# Minibinder design against a Psychrobacter Lrp/AsnC family transcriptional regulator

Target sequence: MSAKKLDRIDKKILKALVEDGRKSTIEVADQVGLSATACGRRIRQLEDDGFITGYSANISPKELGLNICVLITVKLNRHTPDGHEQFIHEIESHPEVSEFLLVAGNYDYLLRVWVEDTDALTLFVANVLQGIPSVLETSTMLVLKQSGDLVNLPW

Starting binder, 91 residues: GPDDDTPYAEIRLVRDADGDYDVEIIVRTPGEMSEEAARASERAADRFLRLASRTDSLREVFRLALQVMLAVVAAPGRARVPYRLYVGRHR

In silico complex, binder last:
């Protein structure tokens, strides 16, 4: 595997698209000083090389009526056969879970969960999570504030 | 951290060998509040503890705990060390 090297123009293209992923190729080209054709080729190459993994909309949970966000740590029973696979399979079927991380620490997973209200959260934790045989321990913490929708990567 | 004025609330559920759950609720209430708010907080905590002790249902105690968590984080105040509000065993 070889690492592709980003040149200065590629970095400018990435920055332009991070600012507004709906910019047309013409708009990006004007911003970075390329022809539309040259810019389009570079964007396609950045996609093909995996620097751009996709495009998505940022959506307001509040405007969807998702009023509660929690982080849930989960510890699995290490004696449960296929416990990690069973857990992941179950979690992936629940759209309430917006992300999960496998971590190397005093628990196995960290989940971010969005729900409308406390009744929905109760059903998720008490019925879904605690219904998974491999789940030994959960800890639920309310998210009081989240800074930004965008992950700012250092490059 | 846990000793600043940031609200803190956590509900921990630990499955035991019998398939029941040890339930812990850990909170940091504001350290300084009006006498009226403090008494209201004590009444709410007392009501929660009474109701939680009268049910075997994990679902019910978790629902009650969420109500306490929301009340705790809504109250402004000074930082205190988090403390264990509740420990119990439920199904």

All structures and binding outcomes here are a model's predictions, not measurements.

## 1. R12W, R15L, R59E

On the binder's first strand, Arg12 formed a salt bridge with target Glu137 and touched Ser139, while Arg15 hydrogen-bonded to the target backbone at Gln130, Ile132 and Leu136. Binder Arg59, on the second helix, lay against target Thr122, Leu123 and Ala126.

Checked in silico, the substitutions looked like a downgrade from the starting design, which remained the running best. Trp12 lost the salt bridge, Leu15 kept only the backbone pairing with target Leu136, and Glu59 touched only Leu123. Binder Tyr21 also let go of target Gln130. The lost polar contacts probably mattered, since leucine's side chain cannot donate hydrogen bonds as arginine's does.

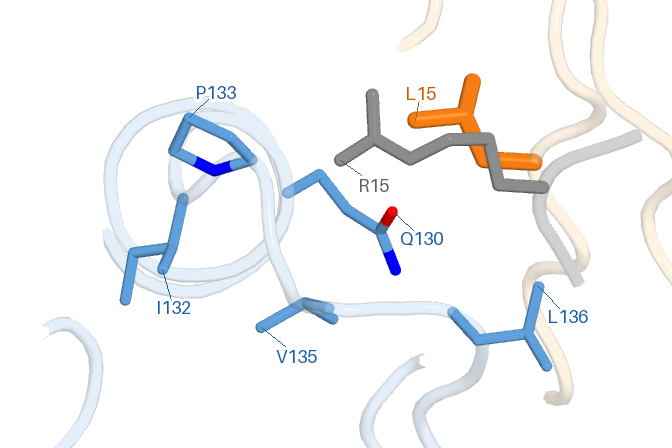
R15L by target Gln130, Ile132 and Leu136, with the old side chain gray, the new one orange and target residues blue. These views use one predicted model apiece and draw its polar contacts as dashes; only those that persist from model to model count as bonds in the text.

## 2. P7E, E10L, L13Y

Binder Pro7, in a loop, touched target Leu144. On the first strand, Glu10 hydrogen-bonded to target Ser139 and touched Met141, while Leu13 rested against Gln130 and paired its backbone with Thr138.

With these engineered in, the target was predicted to find the binder a far looser partner. No reliable complex emerged, so contacts cannot explain the result, though tyrosine may have been too bulky for Leu13's place.

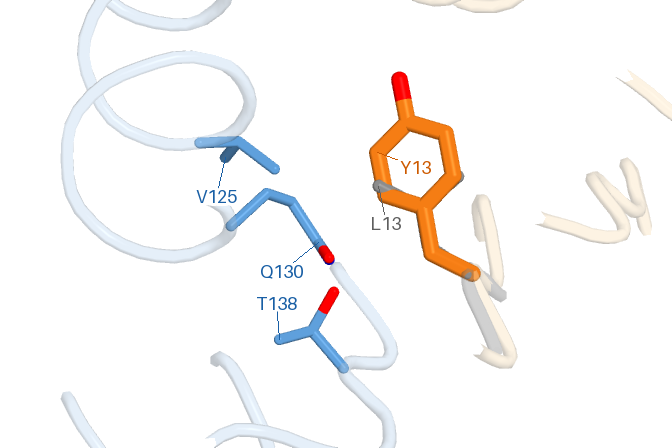
L13Y by target Val125, Gln130 and Thr138.

## 3. R15S, R59I, F62Q

Alongside the substitutions at binder Arg15 and Arg59, this step replaced Phe62, whose ring reached from the second helix to target Leu121, Thr122, Val125 and Thr140.

Introducing them gave much looser predicted binding, and the model could not place the binder with confidence. Serine is probably too short to make arginine's hydrogen bonds, and glutamine is a polar stand-in for a hydrophobic ring.

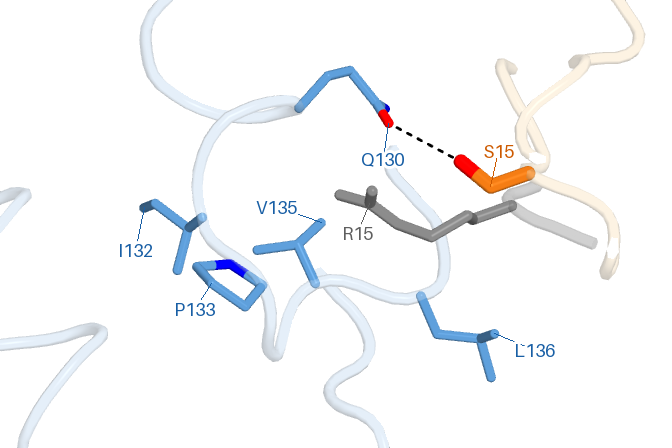
R15S by target Gln130, Ile132 and Leu136.

## 4. F62M, R63F, L70I

All of these lay on the binder's second helix. Beside the well-packed Phe62, Arg63 grazed target Asp119 and Thr122, and Leu70 grazed Thr118 and Leu142.

The computed result was a downgrade. Met62 kept target Thr122 and Val125 but lost Leu121 and Thr140. Phe63 and Ile70 remained marginal, and binder Leu58 lost target Gln130. A flexible methionine probably covered this patch less fully than the broad ring had.

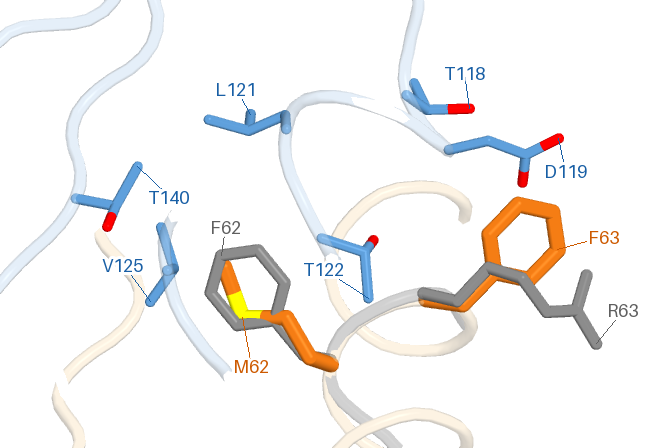
F62M and R63F by target Asp119, Leu121, Thr122, Val125 and Thr140.

## 5. I11N, R15I, L58M

Binder Ile11 paired its backbone with target Thr140, Arg15 held the target loop around Ile132, and Leu58, on the second helix, touched Gln130.

So engineered, the binder was predicted to be a looser partner. Its pose shifted: Asn11 and Ile15 had no lasting hold on the target, while Met58 touched target Ala126 and Gln130. Binder Leu85 took over the pairing with target Thr140, and the salt bridge to Glu137 disappeared. The substitutions apparently made the first strand a poorer docking edge.

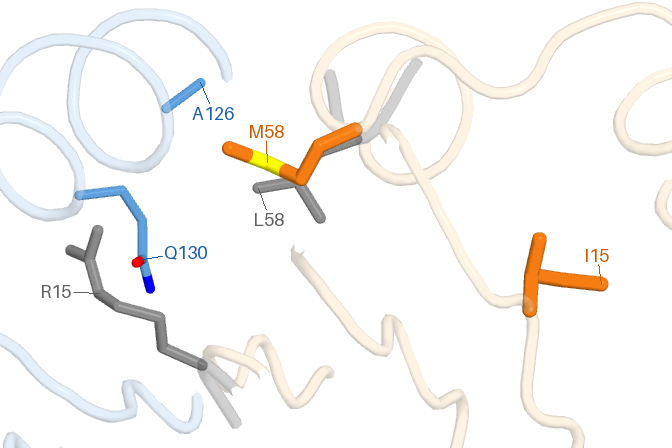
R15I and L58M with target Ala126 and Gln130, the old binder laid onto the new pose.

## 6. L13H, R15K, Y21L

Binder Leu13, Arg15 and Tyr21 all converged on target Gln130. Tyr21, on the second strand, both touched it and hydrogen-bonded to its backbone.

Introducing these substitutions made predicted binding far looser, with no dependable pose. Lysine keeps arginine's charge but not its broad fan of hydrogen-bond donors, and leucine lacks tyrosine's hydroxyl, so the cluster may have come apart.

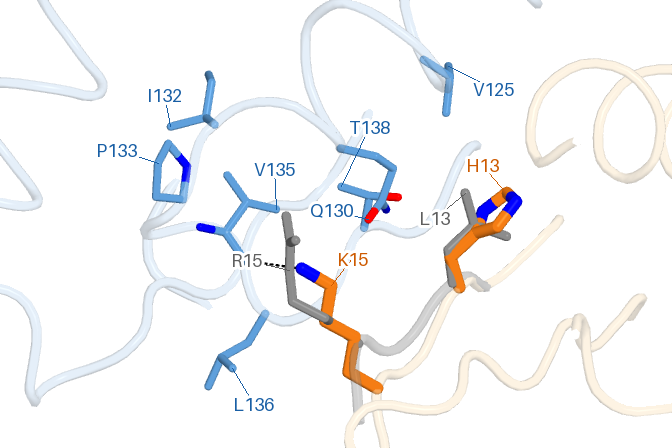
R15K and L13H by target Gln130, Ile132, Leu136 and Thr138.

## 7. E10Y, Y21I, F62S

This step altered binder Glu10, hydrogen-bonded to target Ser139; Tyr21, hydrogen-bonded to Gln130; and Phe62, seated against the target helix at Val125.

In silico, it was a large downgrade. The model settled on no trustworthy arrangement. Plausibly, serine left the ring's space empty while isoleucine gave up tyrosine's hydrogen bond.

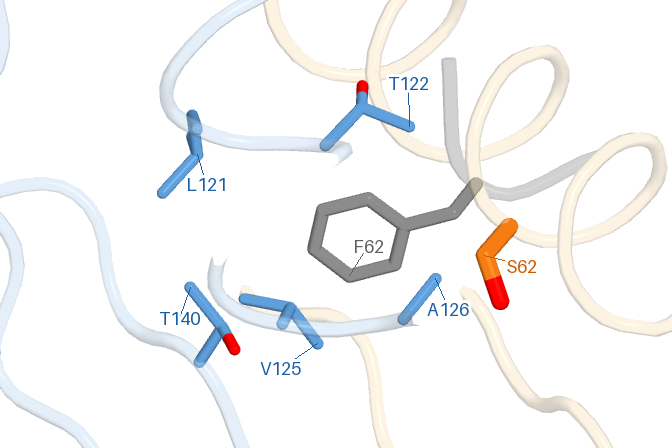
F62S by target Leu121, Thr122, Val125 and Thr140.

## 8. L58M, F62T, L70W

Along the binder's second helix, Leu58 met target Gln130, Phe62 covered the patch around Val125, and Leu70 only brushed Thr118 and Leu142.

The target was predicted to find this variant a much looser partner, and its placement was too uncertain to yield contacts. Small, polar threonine at position 62 was a likely contributor, although tryptophan at 70 may also have crowded the interface.

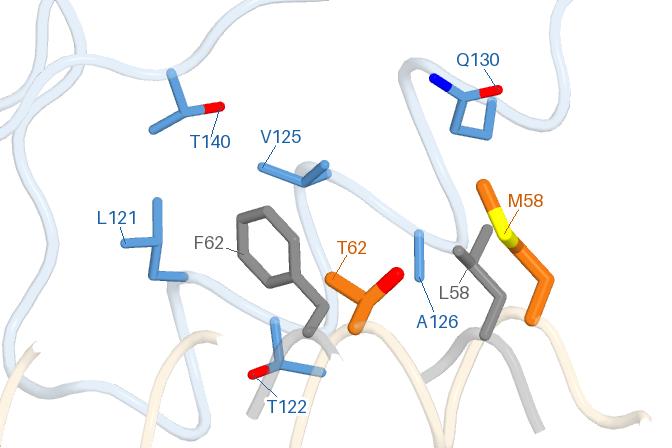
F62T and L58M by target Leu121, Val125, Gln130 and Thr140.

## 9. R12N, L13G, R15Y

On the binder's first strand, Arg12 bridged to target Glu137, Leu13 paired with Thr138, and Arg15 paired with Leu136 while holding the nearby loop.

With these introduced, predicted binding was looser, and the starting design remained the running best. None of the new residues stayed in contact with the target, and binder Tyr21 lost its hydrogen bond to target Gln130. Glycine favors strands poorly and may have loosened this one just as both arginines were removed.

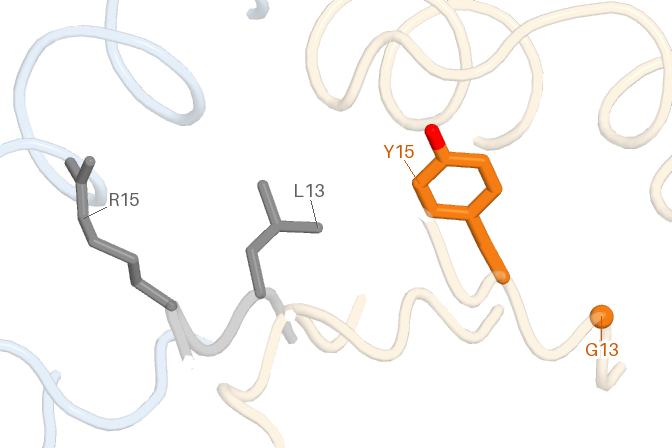
R15Y and L13G, the old binder laid onto the new pose, with no target residue close enough to draw.

## 10. A45T, R59E, P76G

Binder Ala45, on the first helix, and Pro76, in a loop, had no regular contact with the target. Arg59 lay against target Thr122, Leu123 and Ala126.

Checked in silico, this was a large upgrade, and it became the running best. Thr45 and Gly76 stayed off the target, while Glu59 lightly touched Arg59's former partners and target Asn127. Binder Ala9 gained a backbone pairing with target Leu142, and Arg63 settled against Thr122. Some contacts went, including binder Val73's with target Leu144.

The longer strand pairing may have helped, but the contacts do not show which substitution was responsible. R59E had also been part of the predicted loss in step 1.

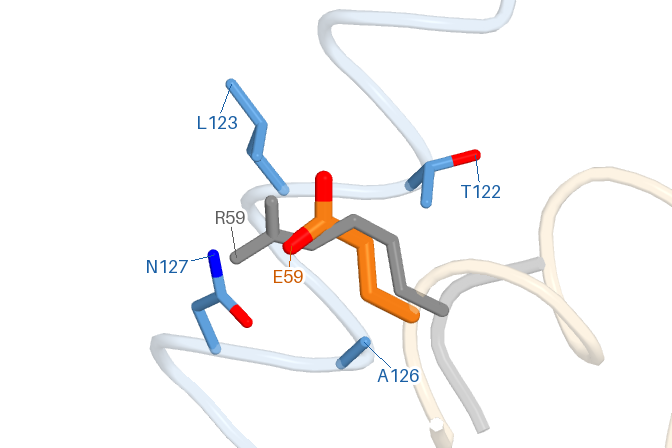
R59E by target Thr122, Leu123, Ala126 and Asn127.

## 11. L13Y, L58Y, F62N

In the running best, binder Leu13 touched target Gln130, Leu58 touched Ala126 and Gln130, and Phe62 still covered the patch around Val125.

Engineering these in produced a far looser predicted partner. Tyr13 kept its backbone pairing with target Thr138, but neither tyrosine packed against Gln130. Asn62 touched target Ala126 and hydrogen-bonded to Gln130, abandoning the ring's contacts. Binder Arg15 and Tyr21 lost hydrogen bonds to target Ile132 and Gln130, respectively. The new polar contact apparently could not repay these losses.

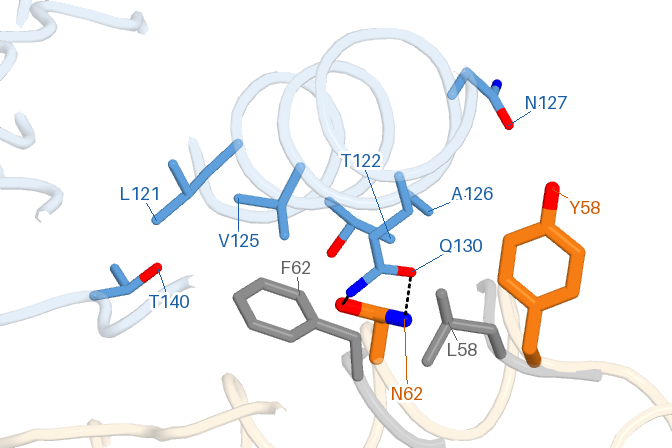
F62N and L58Y by target Val125, Ala126, Gln130 and Thr140.

## 12. D5G, Y8R, V73L

Binder Asp5, in a loop, and Val73, on the second helix, now made no consistent target contact. Tyr8, on the first strand, skimmed target Met141.

Introducing these gave tighter predicted binding, and the variant became the running best. Gly5 and Arg8 stayed clear of the target, while Leu73 just reached target Leu142 and Leu144. Leucine's extra length may suit this hydrophobic edge, but such light contact leaves the gain largely unexplained.

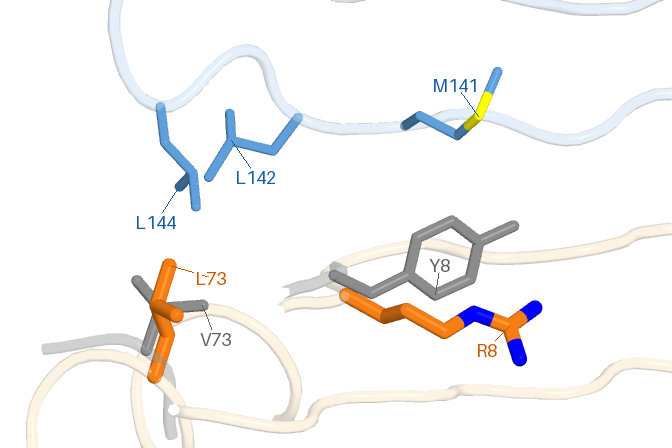
V73L and Y8R by target Met141, Leu142 and Leu144.

## 13. R12F, R63K, L70F

Binder Arg12 bridged to target Glu137, and Arg63 by now bridged to Asp119 while touching Thr122. Leu70 grazed target Thr118 and Leu142.

In silico, the step looked like a wash and was not carried forward. Phe12 traded the salt bridge for contact with target Ser139. Lys63 kept its bridge but lost Thr122, and Phe70 pressed more firmly on Thr118 and Leu142. Gains and losses may have canceled, and Arg12's salt bridge appeared dispensable in this setting.

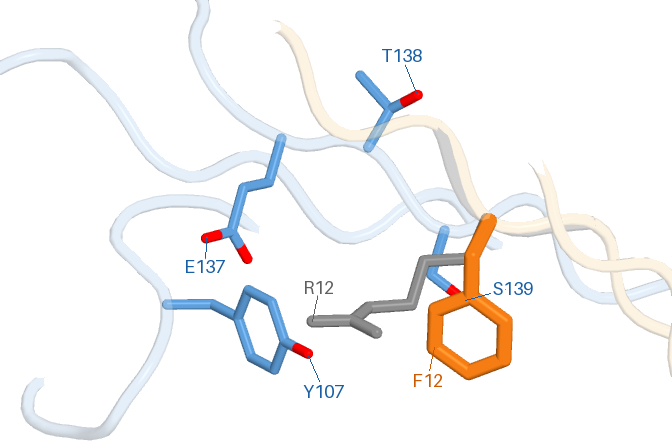
R12F by target Tyr107, Glu137 and Ser139.

## 14. G1H, Q67E, H90R

Binder Gly1 and His90, in the terminal loops, and Gln67, on the second helix, had no persistent target contacts.

The target was predicted to find this an essentially unchanged partner, so the running best stood. The new residues also stayed off the target, which probably explains the lack of effect.

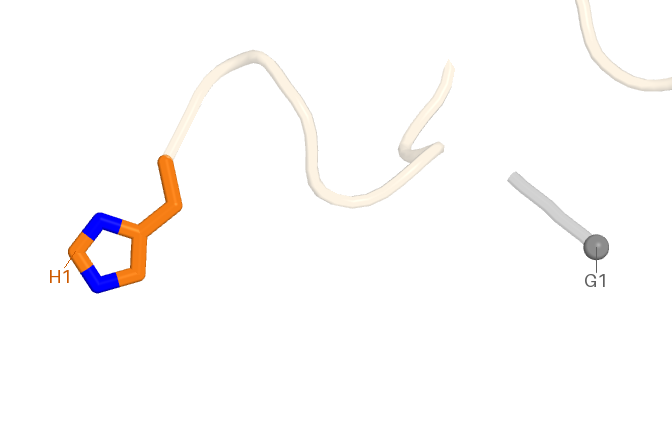
G1H, the old binder laid onto the new pose, with no target residue close enough to draw.

## 15. L13Q, L58W, L73R

Binder Leu13 touched target Gln130, Leu58 touched Ala126 and Gln130, and Leu73 brushed Leu142 and Leu144.

With these introduced, predicted binding was far looser, and they were not kept. Gln13 added a hydrogen bond to target Thr138, Trp58 extended to Val125, and Arg73 hydrogen-bonded to the backbone of target Asn67 while lying against Leu142 and Leu144. However, binder Arg15 lost its bonds to target Ile132 and Pro133, and Tyr21 lost its bond to Gln130. As in step 11, changing both leucines seemed to disturb this network, outweighing the new contacts.

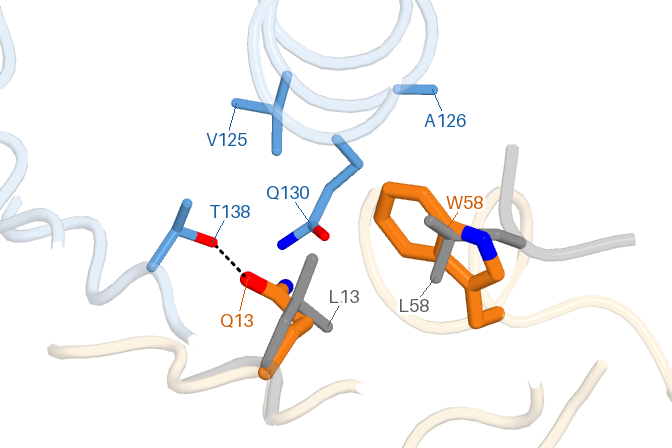
L13Q and L58W by target Val125, Ala126, Gln130 and Thr138.

## The final design

The best design came from step 12 and carried D5G, Y8R, A45T, R59E, V73L and P76G. Its interface was confidently modelled, and its predicted binding was far better than the starting binder's.

Final sequence: GPDDGTPRAEIRLVRDADGDYDVEIIVRTPGEMSEEAARASERATDRFLRLASRTDSLEEVFRLALQVMLAVLAAGGRARVPYRLYVGRHR

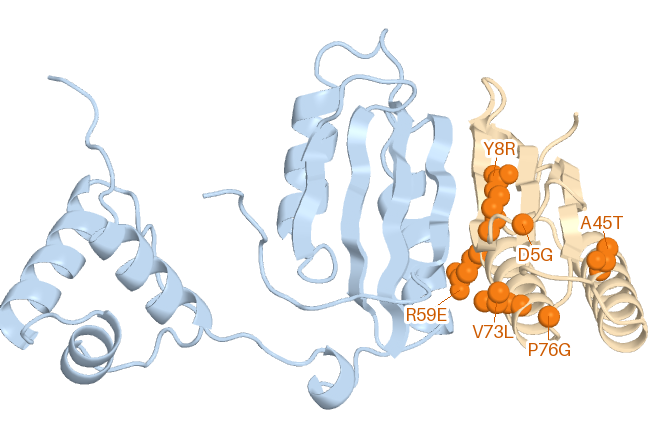
The final complex, with the target pale blue, the binder pale orange and side chains that differ from the start as orange spheres.

## What the target wants

The predictions favored a binder strand paired along the target's strand, with binder Ala9, Ile11, Leu13 and Arg15 bonded backbone to backbone with target Leu142, Thr140, Thr138 and Leu136. They favored arginine at binder position 15, reaching the target backbone at Gln130, Ile132, Pro133 and Val135, with Leu13, Tyr21 and Leu58 gathered around target Gln130.

On the binder's helix, they favored a large hydrophobic ring at 62, against target Thr122, Val125 and Thr140. Binder Leu66 and Met69 extended that nonpolar face to target Thr118, Leu121 and Leu142. At the rim, binder Glu59 hydrogen-bonded to target Asn127, and a positive side chain at 63 met Asp119. Binder positions 12 and 70 tolerated phenylalanine when changed together with 63.

The predictions disfavored small or polar residues at binder position 62, any tested replacement of Leu13, Arg15 or Tyr21, and bulky aromatics at 58. Every step changed several residues at once, so these preferences are inferred from recurring patterns rather than isolated effects.